# Recognition of a DUF2237 domain-containing protein by a nanobody

Target, a DUF2237 domain-containing protein: MNSHEKNVLNEKLETCSLQPLTGFNRNGDCRISAADRGRHGVCAQVTRAFLEFTRRRGNDLYTPDRLGGFPGLKPGDRWCLCEDRWQEAFDHGVAPPVIMAATHARVLDRIPLARIETHALATPTDG

Starting nanobody (VHH): EVQLLESGGGEVQPGGSLRLSCAASGFAPRSAPTSWYRQAPGKQREWVSTIFIRGITDYAESVKGRFTISRDNAKNTLYLQMSSLRAEDTAVYYCAKFPQWILGDVGIGISWGQGTLVTVKP

The two are predicted to dock like this:
Amino acid sequence: MNSHEKNVLNEKLETCSLQPLTGFNRNGDCRISAADRGRHGVCAQVTRAFLEFTRRRGNDLYTPDRLGGFPGLKPGDRWCLCEDRWQEAFDHGVAPPVIMAATHARVLDRIPLARIETHALATPTDG
Amino acid sequence: EVQLLESGGGEVQPGGSLRLSCAASGFAPRSAPTSWYRQAPGKQREWVSTIFIRGITDYAESVKGRFTISRDNAKNTLYLQMSSLRAEDTAVYYCAKFPQWILGDVGIGISWGQGTLVTVKP
């Protein structure tokens, strides 16, 4: 809603992706607004297995839709996923890894933090 | 290399019990979340239970109260204690280790065992 949106770590929500440009409102952030019935709060690095699985389940994220402004995704792209689609993939062993810092805190209303943490994407450090 | 080897499957009557084991090598079971999944003939694989690094457990609704996941860190072994078994529990049961996911590496995935067959007779 405002600049104080929180991620699942109770920190400031970070940008998920600007290329491809993601988010329900296509502003790069996985915000969940009242209009977002799908609750697209899970920032994930999509995999080939996930893209194929979710397409078979009626959620085609692979095919571009230029009239609708959807670029089509490739393995490795980051995207704000519907939380129910992430959970569905988890149940079948094909959930993609999650960028915790860019995943909205409200996802925790329906998916336990520990479950999401099994797929937490590690960010590189300069060590 | 990560390896997972399930055992303990077999035939059992309805209402019976079995304990599945998963021998782990190439990682410490307390260092990564580990899970059980199962696949009945002609069906897609489905999640059963997870034990997290801190020891918290989580269960699919269909098995809550009947199944218990645990681990023995000294033996590098994950367990699934199954009780009150039903015909719909018939499946190949797989042990799974979640990897450390790495940015940009799309080839990383869950490590799976070979599976152990549980048959609950009608």

All structures described here, like all gains and losses in binding, were computed rather than measured. Residues are numbered sequentially along each chain, not by an antibody scheme.

The site on the target included two helical stretches, F90 to H92 and A114 to H119, and the loops following them. The binder's framework residues Y37, Q44 and W47 met the first stretch, while P33 of CDR1 and F52 and D58 of CDR2 met the second. CDR3 touched both through F98 and reached along the target's loop from A120 to P124.

## CDR2 and the helix bearing target R115

The first mutant carried D58K in CDR2 and was predicted to bind far worse than the starting design, the initial baseline. Binder D58 had formed a salt bridge with target R115, whereas the lysine mutant could not be placed reliably on the target. Reversing the charge probably turned an attraction into a repulsion between two cations.

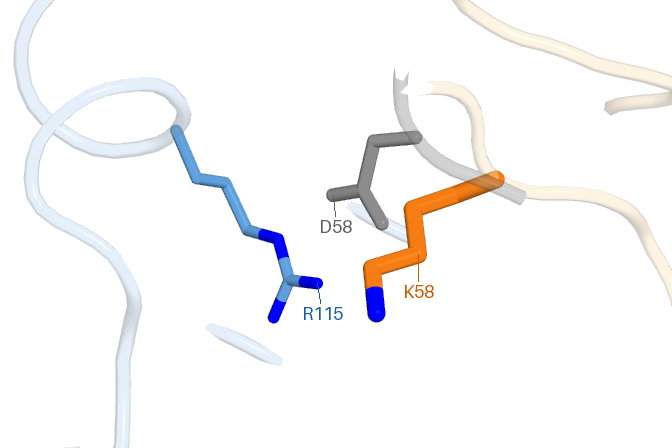
D58K beside target R115, with the old side chain in gray, the new one in orange and the target residue in blue. Here and below, any dashes link polar atoms that lie close in one sampled model; the text counts only contacts that most of the models share.

For the I56T mutant, also altered in CDR2, predicted affinity rose, and it became the baseline. Neither isoleucine nor the smaller, more polar threonine touched the target consistently, so the contacts did not explain the gain.

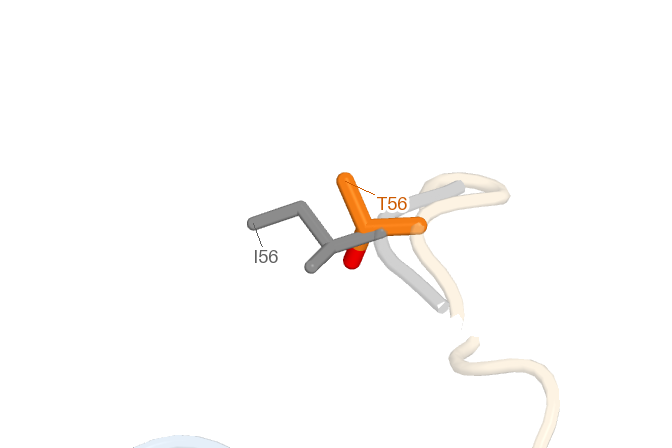
I56T, with no target residue near enough to be drawn.

The computed effect of D58Y on this new baseline was a large reduction in binding. The salt bridge to target R115 gave way to a complex with no dependable geometry. Tyrosine is bulky and neutral, which suggested that the position could be disrupted without introducing a positive charge.

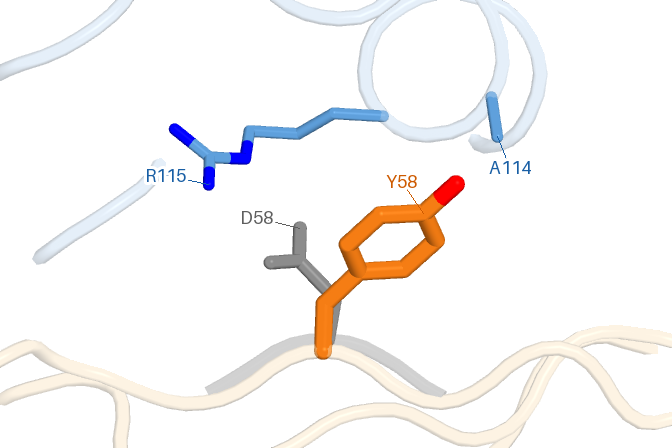
D58Y superimposed on the baseline pose, with target A114 and R115.

Following D58I/D105I, the modelled complex was far less stable. Both carboxylates became branched hydrocarbons, and no clear binding mode remained. D105 in CDR3 had only grazed target Q45, so the loss of D58's pairing with target R115 was the likelier cause, although neither replacement was tested alone.

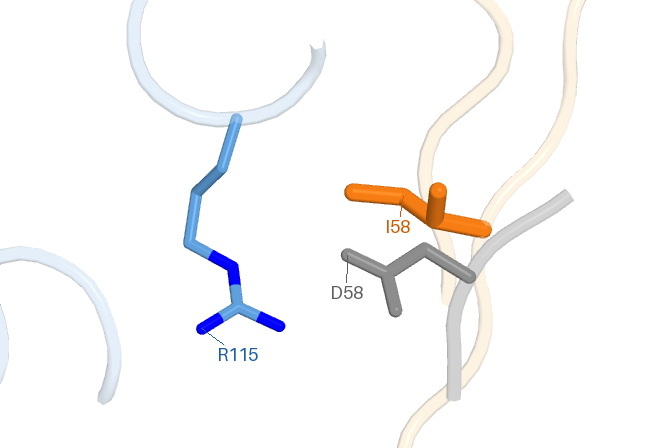
The D58I replacement of the double mutant, with target R115.

## CDR3 against the target's strand and loops

Carrying G104L in CDR3, the binder was severely impaired in predicted binding. The backbone of G104 had hydrogen-bonded to Q45, on a strand of the target; with leucine, the binder's placement was uncertain. Glycine fits tight spaces and adopts backbone angles that other residues disfavor, and either property may have mattered here.

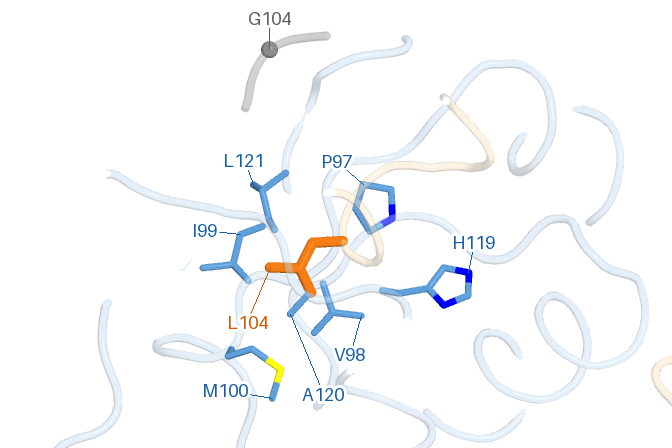
G104L superimposed on the baseline pose, with target P97, V98, I99, M100, H119, A120 and L121.

Adding G104R/V106G was expected to make binding much weaker. In the baseline, binder V106 had rested against target P75 while G104 bonded to target Q45, but the mutant gave no trustworthy complex. Putting a long cation at one position and removing a packing group from the other could have reshaped the loop, though their separate effects were unresolved.

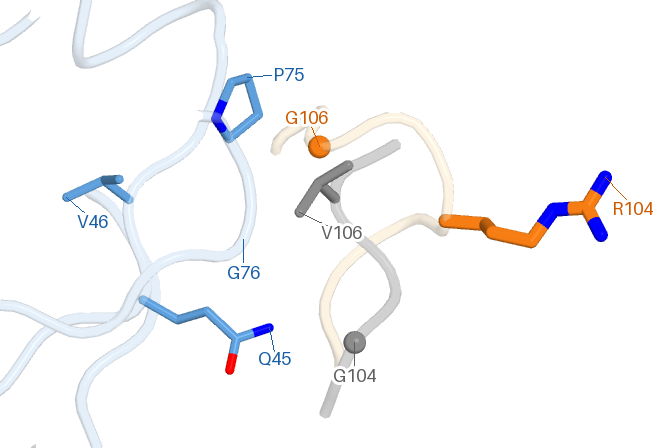
G104R/V106G with target Q45, V46, P75 and G76.

With W101L/I110T, both in CDR3, the nanobody was predicted to bind far worse. W101 had lain against target P97, H119, A120 and L121, hydrogen-bonded to the backbone of T118 and paired its own backbone with that of A122. Binder I110 had touched target G93. No convincing arrangement emerged for the mutant. Loss of the broad indole ring was a plausible cause, but the polar threonine may have contributed.

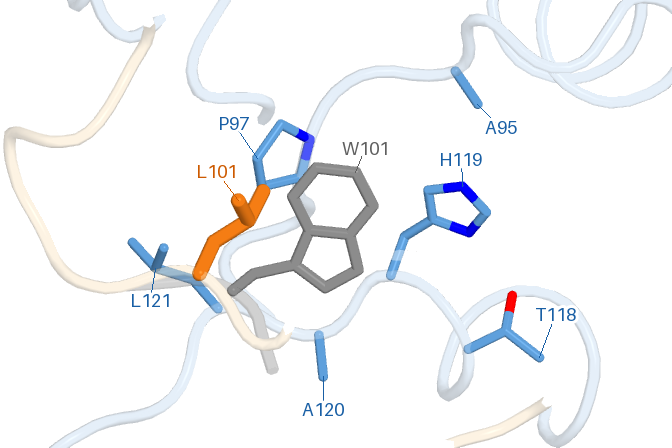
The W101L replacement of the double mutant, with target A95, P97 and T118 to L121.

For W101S alone, computed affinity fell steeply, and the binder had no well-defined position on the target. Serine can donate a hydrogen bond, as tryptophan does, but it was probably too short to reach the backbone of target T118 or to cover the surface between P97 and L121.

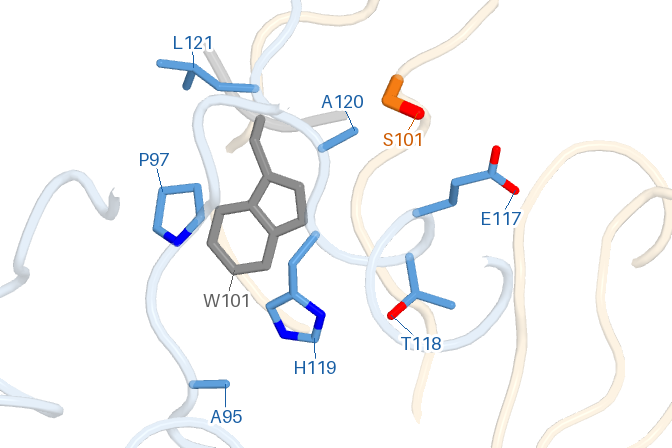
W101S superimposed on the baseline pose, with target A95, P97 and E117 to L121.

## CDR1 at the margin

The replacement P29V in CDR1 improved predicted binding and joined I56T in the baseline. Neither residue made a persistent contact with the target. Removing proline's backbone constraint might have let the loop settle differently, but the contacts themselves offered no explanation.

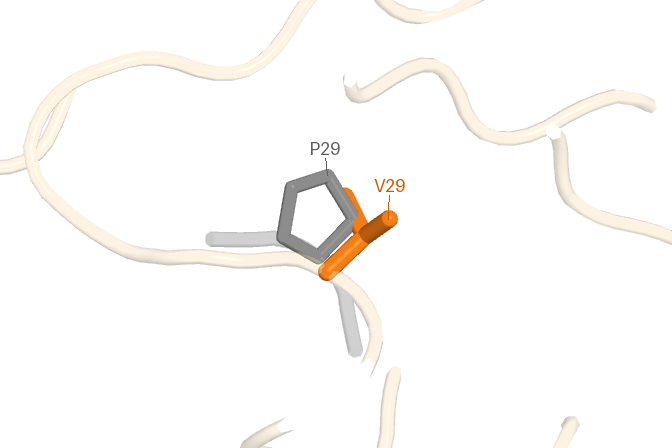
P29V, with no target residue within drawing distance.

## The CDR3 surface from W101 to V106

Following W101M, the modelled complex was far less stable than the baseline. The packing around target P97 and H119 had no reliable counterpart in the mutant, whose orientation was unresolved. Methionine is hydrophobic but lacks a flat ring and a side-chain hydrogen-bond donor, so hydrophobicity alone appeared insufficient.

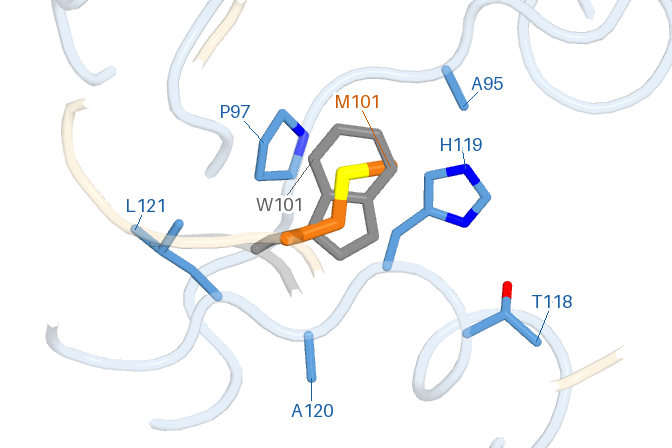
W101M with target A95, P97 and T118 to L121.

Carrying G104L, this time alongside P29V, the binder was again greatly impaired in computed binding. The baseline still had the backbone hydrogen bond to target Q45, whereas the mutant could not be positioned with confidence. The change in CDR1 had evidently not made leucine easier to accommodate.

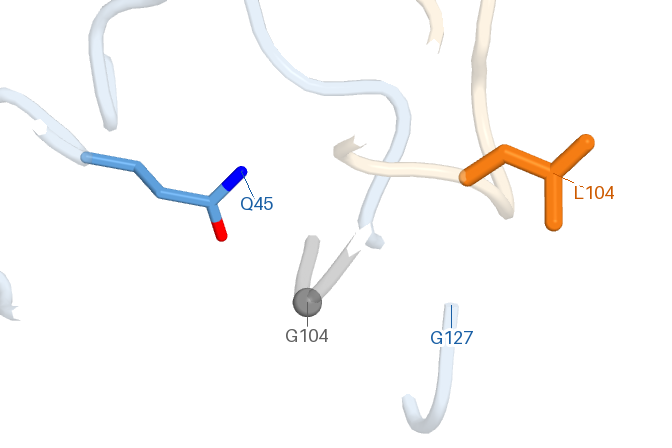
G104L superimposed on the baseline pose, with target Q45 and G127.

Adding W101S/V106Y was expected to weaken binding sharply. It removed both the indole beside target H119 and the valine against target P75, leaving no credible binding mode. W101S alone had been enough for a large predicted loss on the preceding baseline, so this pair revealed little about the tyrosine.

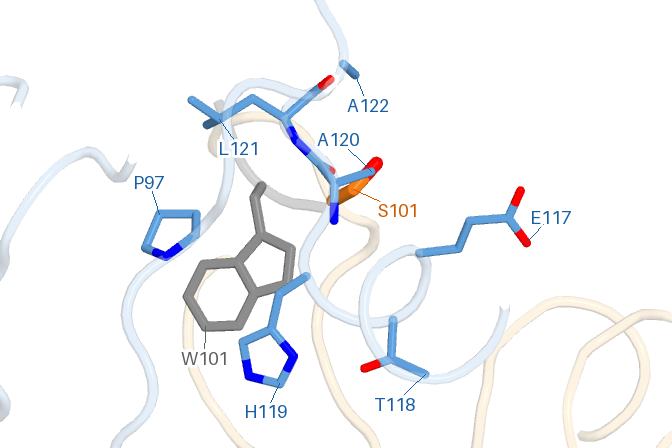
The W101S replacement of the double mutant, superimposed on the baseline pose, with target P97 and E117 to A122.

When V106Y was made by itself, the nanobody was predicted to bind worse, though less drastically. Tyrosine lay against target G76 instead of P75, and binder G104 lost its backbone hydrogen bond to target Q45. The larger ring seemed to have shifted this part of CDR3, disturbing a neighbor's interaction as well as its own.

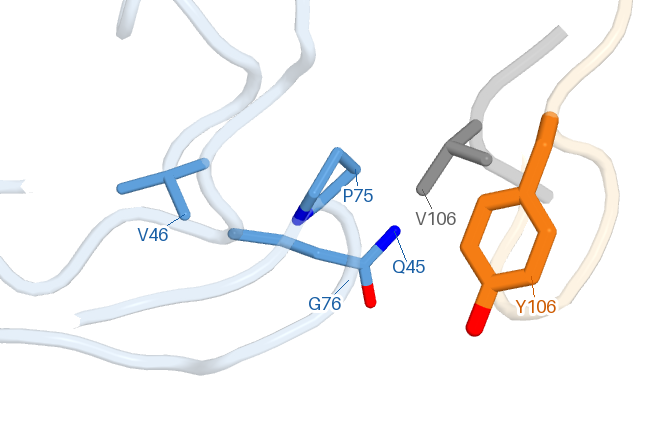
V106Y with target Q45, V46, P75 and G76.

## Polar contacts and packing in CDR2 and CDR3

For the D58T mutant, predicted affinity fell far below the baseline. The salt bridge to target R115 was no longer possible, and the bound arrangement was uncertain. Threonine is polar and close to aspartate in size, so the missing negative charge was the simplest explanation common to lysine, tyrosine, isoleucine and threonine.

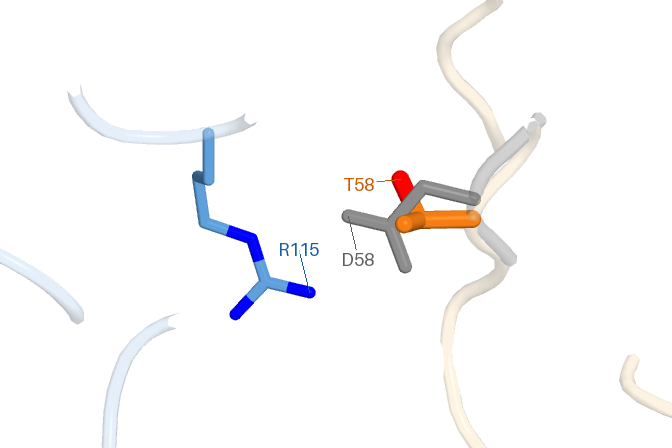
D58T with target R115.

The effect of G104N was a large reduction in computed binding. Where glycine had bonded to target Q45, asparagine yielded no dependable complex. With leucine and arginine, the latter tested only in a pair, this pointed to a need for glycine's small size or flexibility, regardless of side-chain polarity.

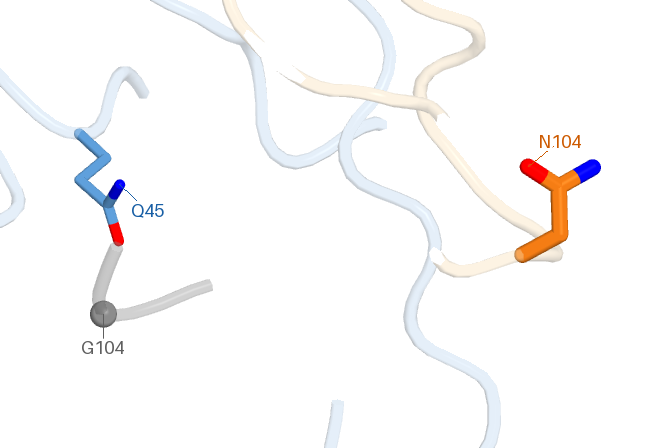
G104N superimposed on the baseline pose, with target Q45.

Following F52I/L103Q, the modelled complex was more stable, and both replacements were kept. In CDR3, L103 had touched target L121 in the baseline. Q103 retained that contact, lay against target P124, hydrogen-bonded to R78 on a target strand and paired its backbone with that of target A122. Glutamine plausibly suited this spot because its methylene groups can pack while its amide accepts a hydrogen bond from arginine.

In CDR2, F52 had covered target A114, R115 and T118, whereas the smaller I52 touched only A114. Binder T56 now also met A114, and the framework's R45 lost a backbone hydrogen bond to target H92. The new contacts may have outweighed those lost, but neither replacement could be credited separately.

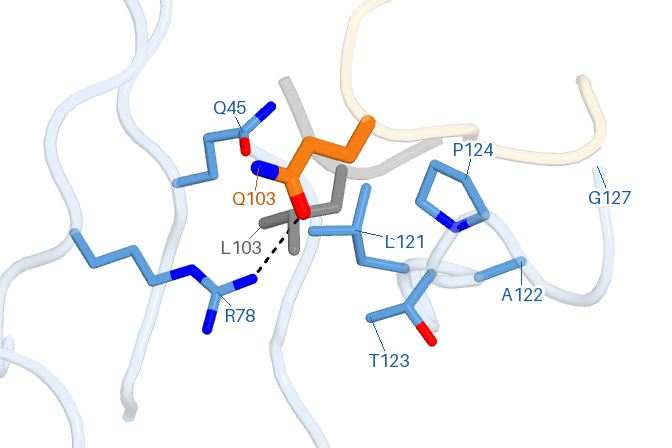
The L103Q replacement of the double mutant, with target Q45, R78, L121 to P124 and G127.

## The interface as a whole

The best design combined P29V/F52I/I56T/L103Q. Its interface was modelled with confidence, and it was predicted to bind far better than the starting nanobody.

Final sequence: EVQLLESGGGEVQPGGSLRLSCAASGFAVRSAPTSWYRQAPGKQREWVSTIIIRGTTDYAESVKGRFTISRDNAKNTLYLQMSSLRAEDTAVYYCAKFPQWIQGDVGIGISWGQGTLVTVKP

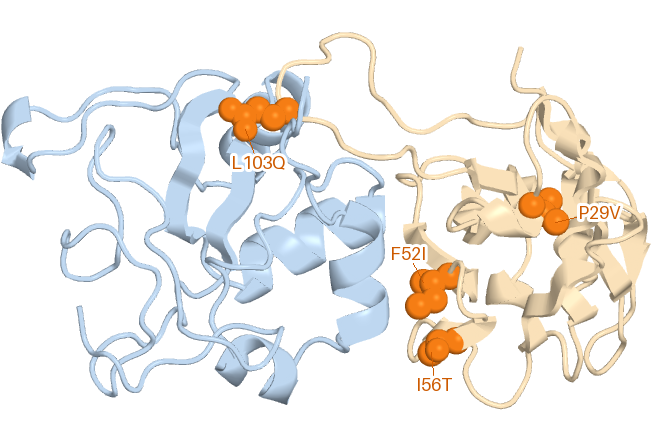
The final complex, with the target in pale blue, the binder in pale orange and the side chains that differ from the start as orange spheres.

Against this target, the predictions favored a carboxylate at binder position 58, facing target R115, and tryptophan at 101, combining broad packing with a hydrogen bond to the backbone of target T118. Around these, the binder's aromatic Y37, W47 and F98 engaged target F90, and Q44 bonded to target R57. Binder R54 also formed a salt bridge with target E117 in the final model, although none of these supporting positions was varied.

The predictions further favored glutamine at 103, within reach of target R78, together with isoleucine at 52, as well as valine at 29 and threonine at 56 for less evident reasons. Glycine at 104 and valine at 106 were preferred to every alternative tried, even though their earlier contacts were absent from the final interface. The changes to avoid, on this computed evidence, were neutralizing or reversing the charge at 58, shrinking the side chain at 101 and adding bulk at 104 or 106.